# Mutating a minibinder against a VapC toxin

The target was a bacterial VapC family toxin from a type II toxin-antitoxin system.

Target sequence: MILYVESSAVLAWLLGEPTQRDVLATLTRAKRLVCSRLTLVEVDRTLHVAVAIGRIDATEAKTARELLARVRQQWAVLELTEQVCRRSGQRFPQEPVRTLDALHLASMLELQSLEPKIQPLTLDQRVRENALLLGFQPLP

Starting binder sequence: QNSDSKLEMVLYALYRNFKRRMKRSKDPSSEEDPDELVEELMELAEEMADSFDPEDTEIIYEAVEALISWAKEYRKKQ

Here is the predicted structure of the unmutated complex.
Amino acid sequence: MILYVESSAVLAWLLGEPTQRDVLATLTRAKRLVCSRLTLVEVDRTLHVAVAIGRIDATEAKTARELLARVRQQWAVLELTEQVCRRSGQRFPQEPVRTLDALHLASMLELQSLEPKIQPLTLDQRVRENALLLGFQPLP
Amino acid sequence: QNSDSKLEMVLYALYRNFKRRMKRSKDPSSEEDPDELVEELMELAEEMADSFDPEDTEIIYEAVEALISWAKEYRKKQ
């Protein structure tokens, strides 16, 4: 199984959200994980904000960052290519989408051209709805 | 992804689940049930164990036992 891992899933795991169990079960079953450079940026920003608002402390954020850095050495990281950026500016089946959602969906489509049976791992409903209508099978 | 990476993800998840539950149990307005914490940690461990060999499964259950022990000691001091 090859997963495209979207930011919401990584954060559910790292922050121990109620959806963590289903996400973790999927992450551990995957043979290959692929994420976007955007995923890494979003996670880093969210951890920064979580410290700033007192949701977690600086030590917890440091631990989460270090853990992700070790674990993701086994992941492939897709860059935001010119093609991905152009596709993100075009229509998706279920508008409106946020810019970041569009970039994830465009990245899924680019990955699909190389790996036809990829499955998105995401908790974001707009991303899930569009992924389904684009012909993906979103997980969990 | 290798088995050490998967094990780290699971152990961290157990710890985060434990911390979240312990933080909620300190809230006087919370209806957190201590037995529910134990049940939830065991369910997470059982669900993950199918993905691991027996040696790593033992490590997962040892971690759960340690967390449960810490929760019991915390309650005795309340």

All structures and binding changes described here were predicted by computation, and none was measured.

## L44I

The first mutation replaced L44, which lay against target R21 from the binder's second helix, with isoleucine. Predicted affinity was essentially unchanged, and the starting design remained the running best. I44 kept the contact with R21, which apparently accommodated either branching pattern.

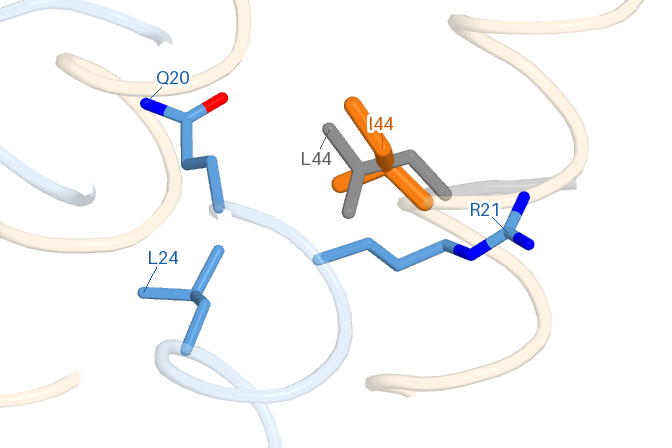
L44I near target Q20, R21 and L24, with the old side chain in gray, the new one in orange and target residues in blue. Throughout, dashed lines are the polar contacts of just the one model drawn; only those that persist from model to model count as bonds in the text.

## K6P, A13K and N17H

In the binder's first helix, K6 touched target T28 and hydrogen-bonded to its backbone, A13 grazed target W13, Q20 and L24, and N17 just reached Q20. Mutating all three brought a large predicted loss. The mutant could not be placed reliably on the target. Proline may have disturbed the helix, or K13 may have put charge beside hydrophobic residues, but the effects were not separated.

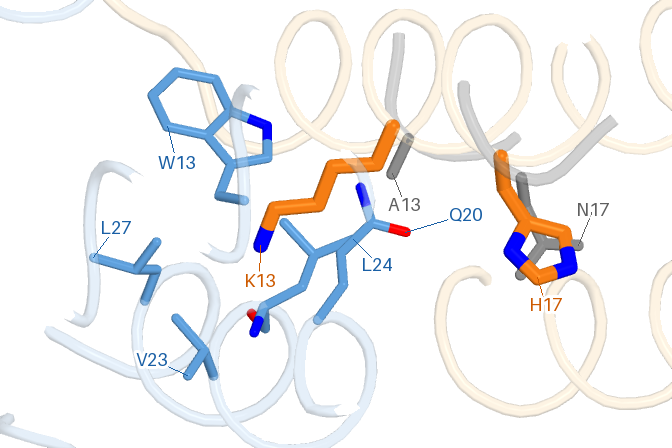
A13K and N17H laid onto the earlier design's pose, near target W13, Q20 and L24.

## E47V

Binder E47, in the second helix, contacted target R21 and A25 and formed a salt bridge with R21, but also sat near the like charge of target D22. The valine mutant ranked about the same. It kept only the packing against R21, so losing an attraction and a repulsion together may have evened out.

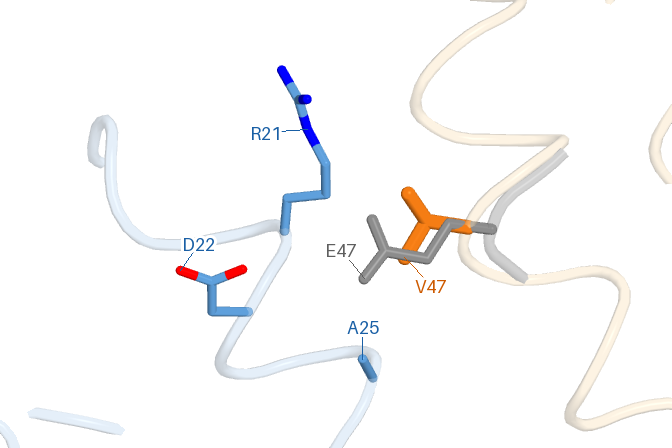
E47V beside target R21, D22 and A25.

## A13Y and R20F

Binder A13 made only glancing contacts, while R20, further along the first helix, hydrogen-bonded to the backbone of target G16. The calculation was indifferent to the two aromatic replacements. Y13 settled against target W13, G16 and L24 and bonded to the E17 backbone, whereas F20 found no lasting partner and binder K19 lost its salt bridge to target E60. Gains and losses plausibly cancelled.

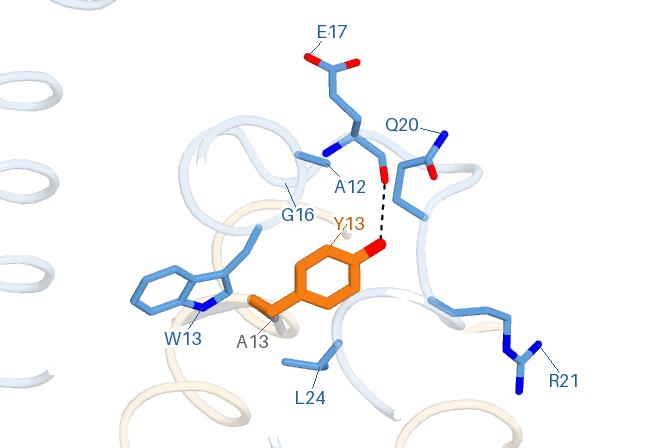
A13Y among target W13, G16, E17 and L24.

## E8Q and E43D

Both binder glutamates made salt bridges: E8 in the first helix with target R70, while also touching L67, and E43 in the second with target R21. There was no clear predicted gain or loss. Q8 hydrogen-bonded to R70, perhaps standing in for the ion pair, and the shorter D43 scarcely reached R21. Neither bridge appeared essential.

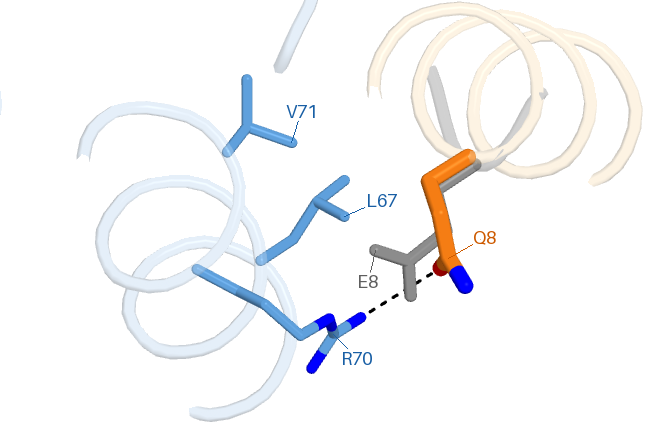
E8Q with target L67, R70 and V71.

## M48Q

Binder M48 rested on target L24 and A25 from the second helix. Glutamine here was predicted to stabilize the complex, and this mutant became the running best. Q48 still touched L24 and added a hydrogen bond to target T28, while binder R16 gained one to the backbone of target L15. The site seemed to suit a side chain that could both pack and offer a polar tip.

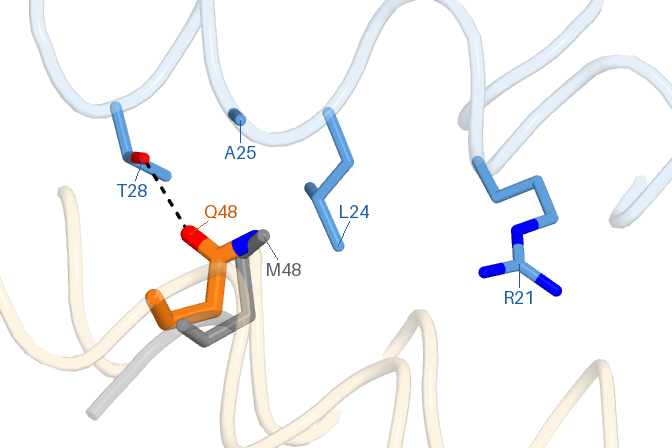
M48Q with target L24, A25 and T28.

## E43P, E47R and Q48S

Binder E43 and E47 were both paired with target R21, and the new Q48 contacted target L24 and T28. The triple mutant ranked better and was carried forward. P43 lay against R21, R47 touched R21 and A25 and formed a salt bridge with target D22, and S48 made only faint contact. Turning the repulsion from D22 into an attraction was a plausible contribution, although no single mutation could be credited.

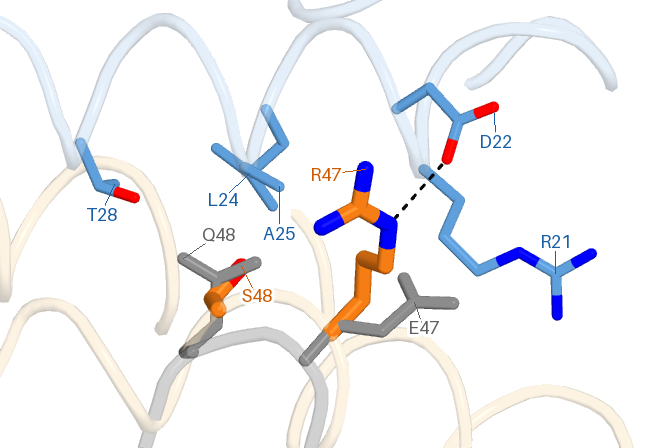
E47R and Q48S facing target R21, D22, A25 and T28.

## Q1P and R47E

The binder's N-terminal Q1 hydrogen-bonded to the target backbone at L27, A30 and K31 and touched L33, while binder R47 paired with target D22. With proline and glutamate in their places, predicted affinity held level. P1 lay on target R32 and L33, and E47 again paired with R21, close to D22. New contacts between binder N2 and target Q74 may have compensated for what was lost. Neither mutation was kept.

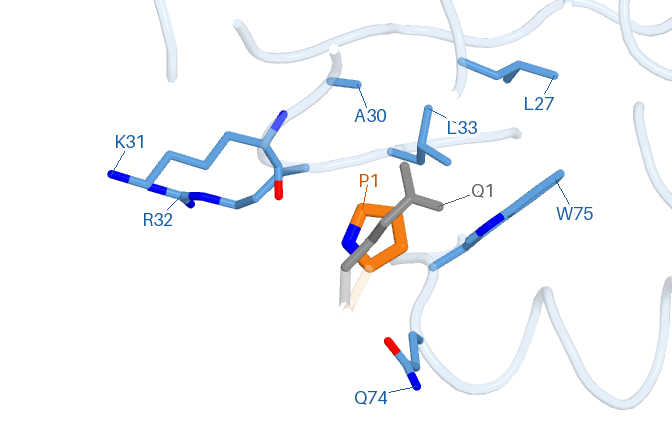
Q1P near target K31, R32, L33 and Q74.

## Y12E, S48M and F52M

Binder Y12, in the first helix, nestled among target W13, L14, T63 and L67 and hydrogen-bonded to the L14 backbone. S48 hardly engaged the target, and F52, in the loop after the second helix, leaned on target T28. This combination was strongly disfavored by the calculation, which gave no trustworthy arrangement of the complex. A carboxylate in the tyrosine's largely hydrophobic site was one likely cost, but the other mutations could also have contributed.

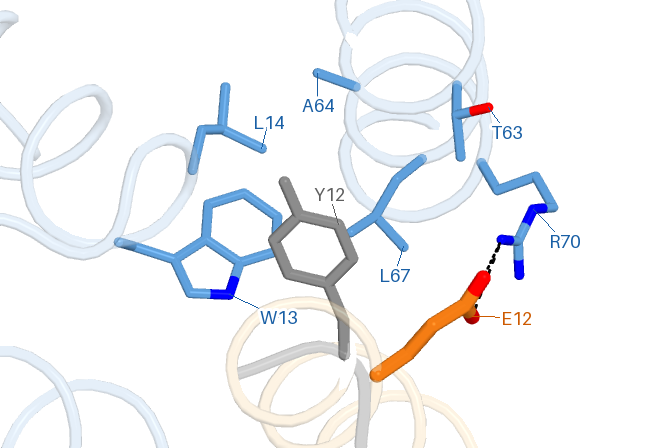
Y12E among target W13, L14, T63 and L67.

## F52Y

This mutation added just a hydroxyl to binder F52, the ring resting on target T28. The mutant ranked far worse, and its binding mode was left uncertain. The ring's surroundings may have had no room or partner for a polar group, though the T28 contact alone did not explain so large an effect.

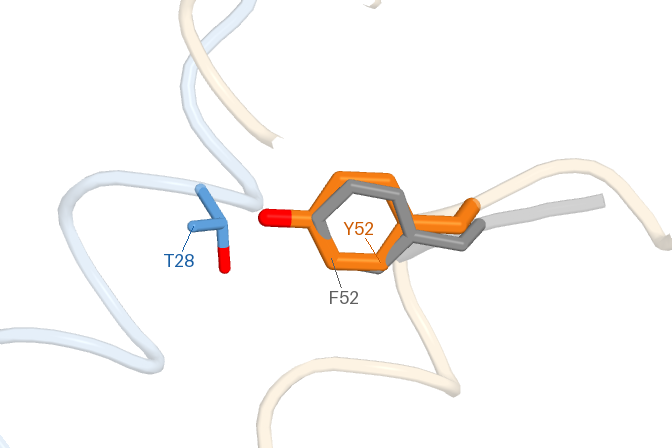
F52Y beside target T28.

## R47M

Binder R47 lay along target R21 and A25 and formed a salt bridge with D22. Predicted affinity was lower with methionine. M47 touched all three residues but made no ion pair, and binder S51 lost a hydrogen bond to the backbone of target R29. A salt bridge from this position, to either D22 or R21, may have mattered in this background, although E47V had removed one without cost in the starting design.

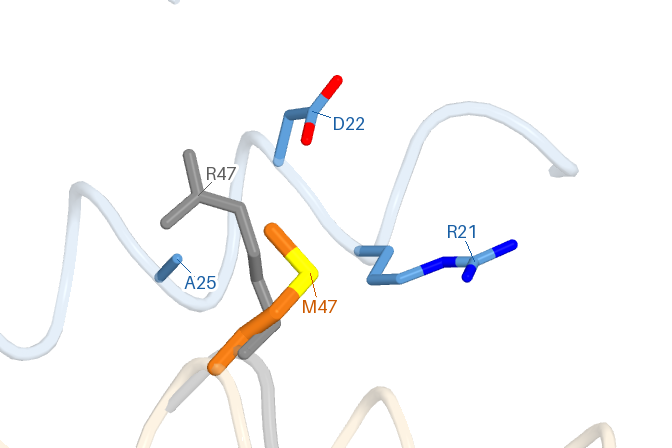
R47M against target R21, D22 and A25.

## K6L and L44I

In the running best, binder K6 touched target T28, and binder L44 touched both Q20 and R21. Together the mutations were predicted to destabilize the complex markedly. L6 stayed on T28, I44 retained only R21, and binder S51 shifted its hydrogen bond from the target backbone at R29 to T28. These modest changes did not account for the size of the loss. L44I had been neutral earlier, but in a different background, so K6L could not take all the blame.

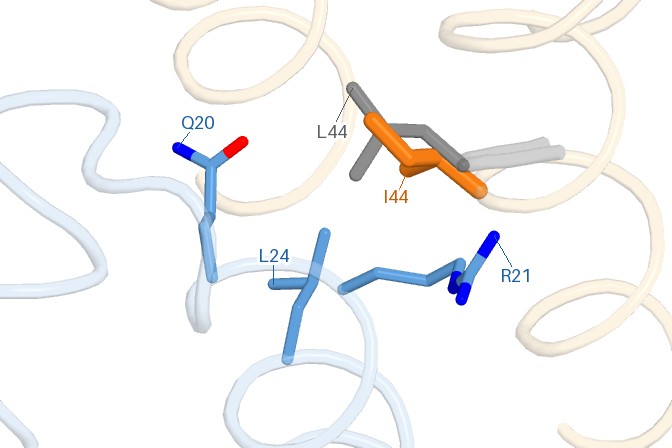
L44I next to target Q20, R21 and L24.

## E8R and A13Y

Binder E8 touched target L67 and paired with R70, while A13 sat at the edge of contact with target W13, Q20 and L24. A large predicted loss followed. Y13 made the same contacts as in the earlier A13Y mutant, but R8 now placed positive charge against R70, and binder Y12 lost its bond to the target L14 backbone. Since Y13 and the uncharged Q8 had each been tolerated before, repulsion was the likelier cause.

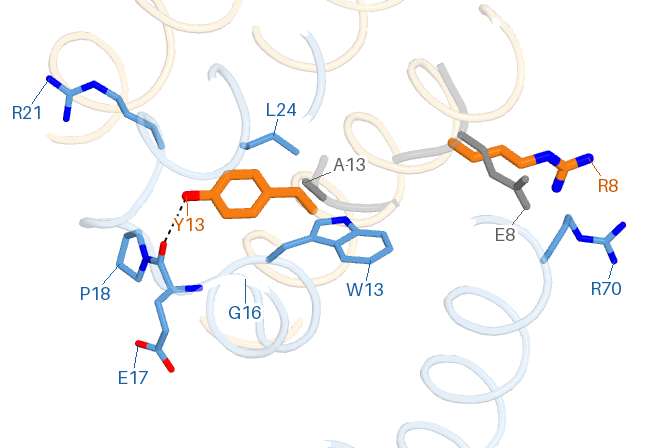
A13Y and E8R with target W13, G16, L24 and R70.

## L44V

Binder L44, spanning target Q20 and R21, was shortened to valine. The calculation disfavored the change. V44 held on to R21 but no longer packed against Q20. Leucine's reach probably helped in this background, which would also fit the neutral L44I in the starting design, where leucine had packed only against R21.

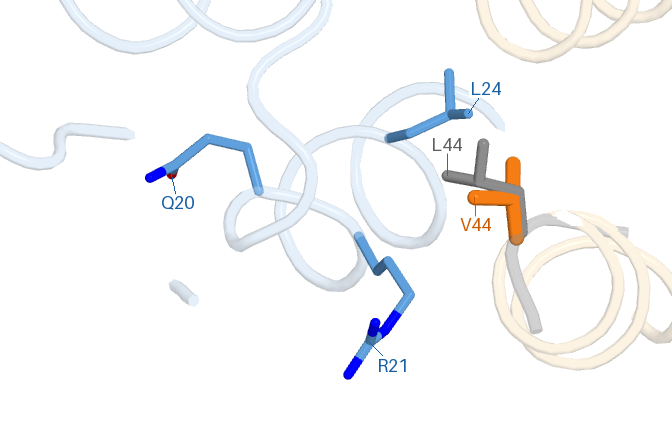
L44V near target Q20, R21 and L24.

## N17K and S48Q

Binder N17 hydrogen-bonded to target Q20, and S48 only skimmed target L24, A25 and T28. Predicted affinity was higher for the double mutant, which became the running best. K17 made little contact, but Q48 lay against L24 and A25 and hydrogen-bonded to the target backbone at R21 and A25. Binder R20 also replaced R16 as a partner of target E60. The contacts and the earlier M48Q result pointed to glutamine, though it was not isolated here and had once been replaced by serine in a favored mutant.

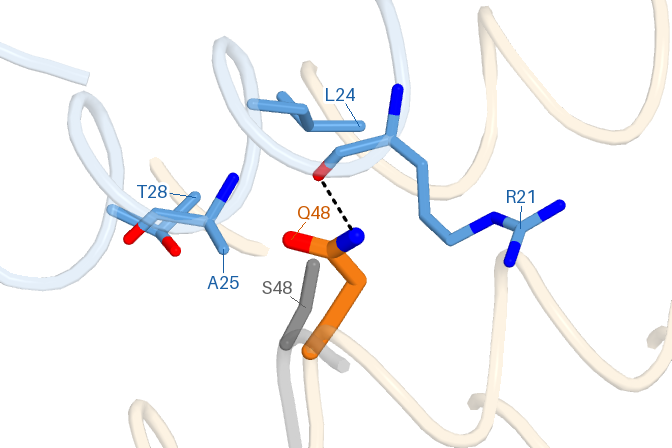
S48Q with target R21, L24, A25 and T28.

## S51K

At the end of the second helix, binder S51 sat against target T28, hydrogen-bonding to it and to the A25 backbone. Lysine ranked far worse. K51 made neither bond and lay against target R29 instead, and contacts along the binder's first helix shifted too. A short hydroxyl side chain probably fitted this close approach in a way that a long, charged one could not.

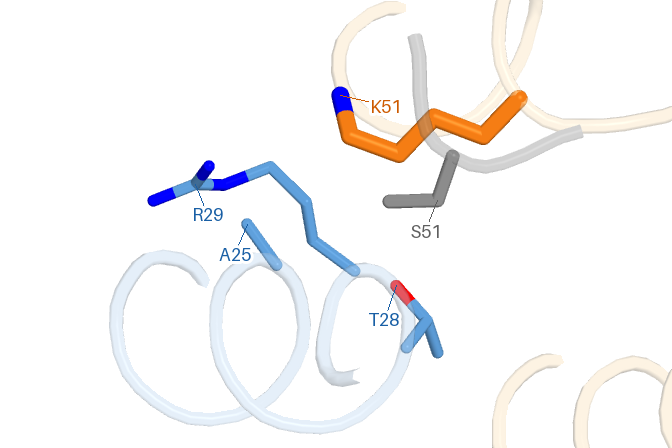
S51K near target A25, T28 and R29.

## E8R, Y12R and R20A

Binder E8 and R20 formed salt bridges with target R70 and E60 respectively, and between them Y12 contacted target L14, T63 and L67. Predicted affinity was much lower for the triple mutant, and no dependable pose emerged. Adding positive charge near R70 while removing the aromatic ring and a salt bridge could have undermined much of the first helix's binding face.

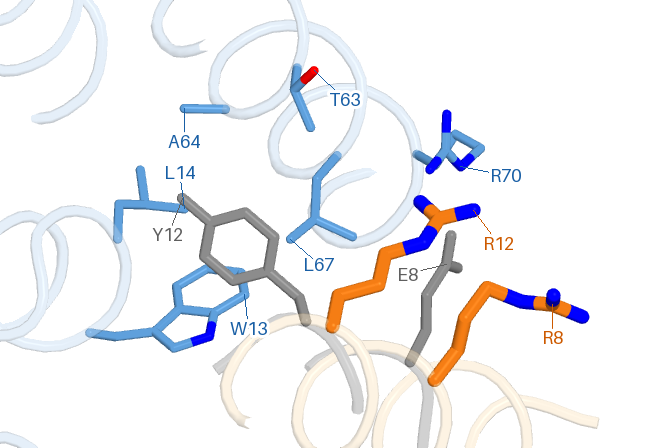
Y12R and E8R laid onto the earlier design's pose, near target L14, T63, L67 and R70.

## E8F, V10A and F52Y

Binder E8 contacted target L67 and R70, V10 touched target L24, and F52 rested on T28. These mutations were predicted to destabilize the complex severely, and the pose was too uncertain to assign contacts. F52Y had caused a large predicted loss by itself and may have sufficed here, so little could be concluded about the other two.

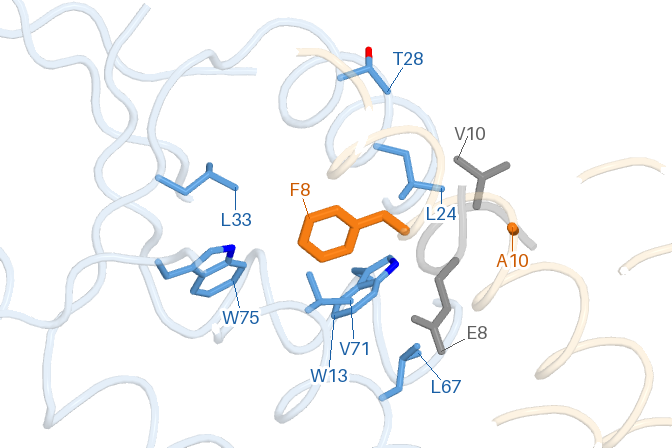
E8F and V10A with target W13, L24, L67 and V71.

## R20L, K23R and F52L

From the binder's first helix, R20 and K23 formed salt bridges with target E60 and D57 respectively, while F52 lay on target T28. The result was a predicted loss. L20 touched target G16, R23 only brushed R55, and L52 had no persistent contact. Binder R16 took over E60, so losing the D57 bridge or the phenyl ring may have mattered more than losing R20.

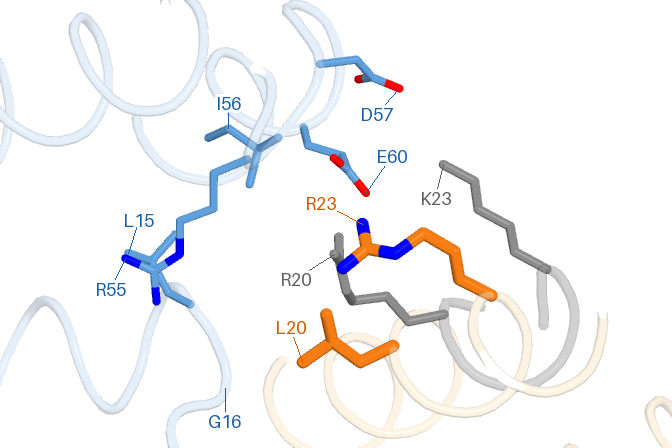
R20L and K23R near target G16, R55, D57 and E60.

## The final design: N17K, E43P, E47R and M48Q

The overall best was the design reached with N17K and S48Q, which differed from the start by N17K, E43P, E47R and M48Q. It ranked far better than the starting design, and its interface was predicted with confidence.

Final binder sequence: QNSDSKLEMVLYALYRKFKRRMKRSKDPSSEEDPDELVEELMPLAERQADSFDPEDTEIIYEAVEALISWAKEYRKKQ

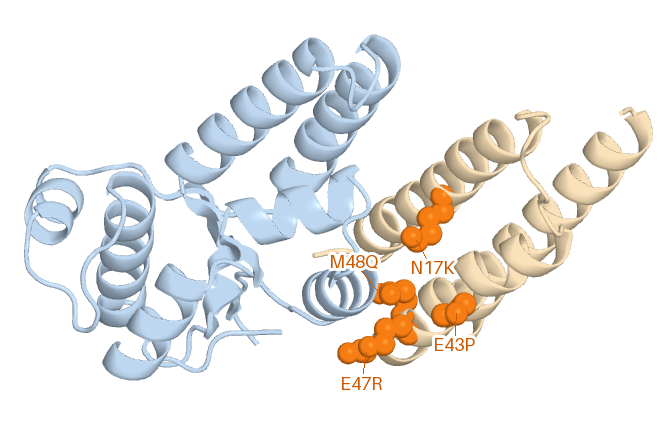
The final complex, with the target in pale blue, the binder in pale orange and side chains that differ from the start as orange spheres.

## What this target wants from a binder

The predictions favored hydrophobic packing flanked by complementary charges along the binder's first helix. M9 lay against target W13, L24, L27 and V71, V10 against L24, and Y12 against L14, T63 and L67, although none of the three was mutated alone. Around them, binder E8, R20 and K23 paired with target R70, E60 and D57, and binder Q1, K6 and R16 hydrogen-bonded to the target backbone. Position 8 accepted glutamate or glutamine, and some individual salt bridges seemed dispensable.

Every predicted gain included a mutation in the second helix, which faced the target from R21 to T28. There the calculation favored leucine over valine at binder position 44, arginine over methionine at 47, and a glutamine at 48 that could both pack and hydrogen-bond. Proline at 43 and lysine at 17 arrived with other mutations, so their own value remained unknown.

The clearest changes to avoid were replacing the small, hydrogen-bonding S51 with lysine and adding a hydroxyl to F52, each a large predicted loss on its own. The calculation also strongly disfavored combinations that put arginine at binder position 8 near target R70, exchanged binder Y12 for a charged residue, or replaced binder K6 with proline or leucine.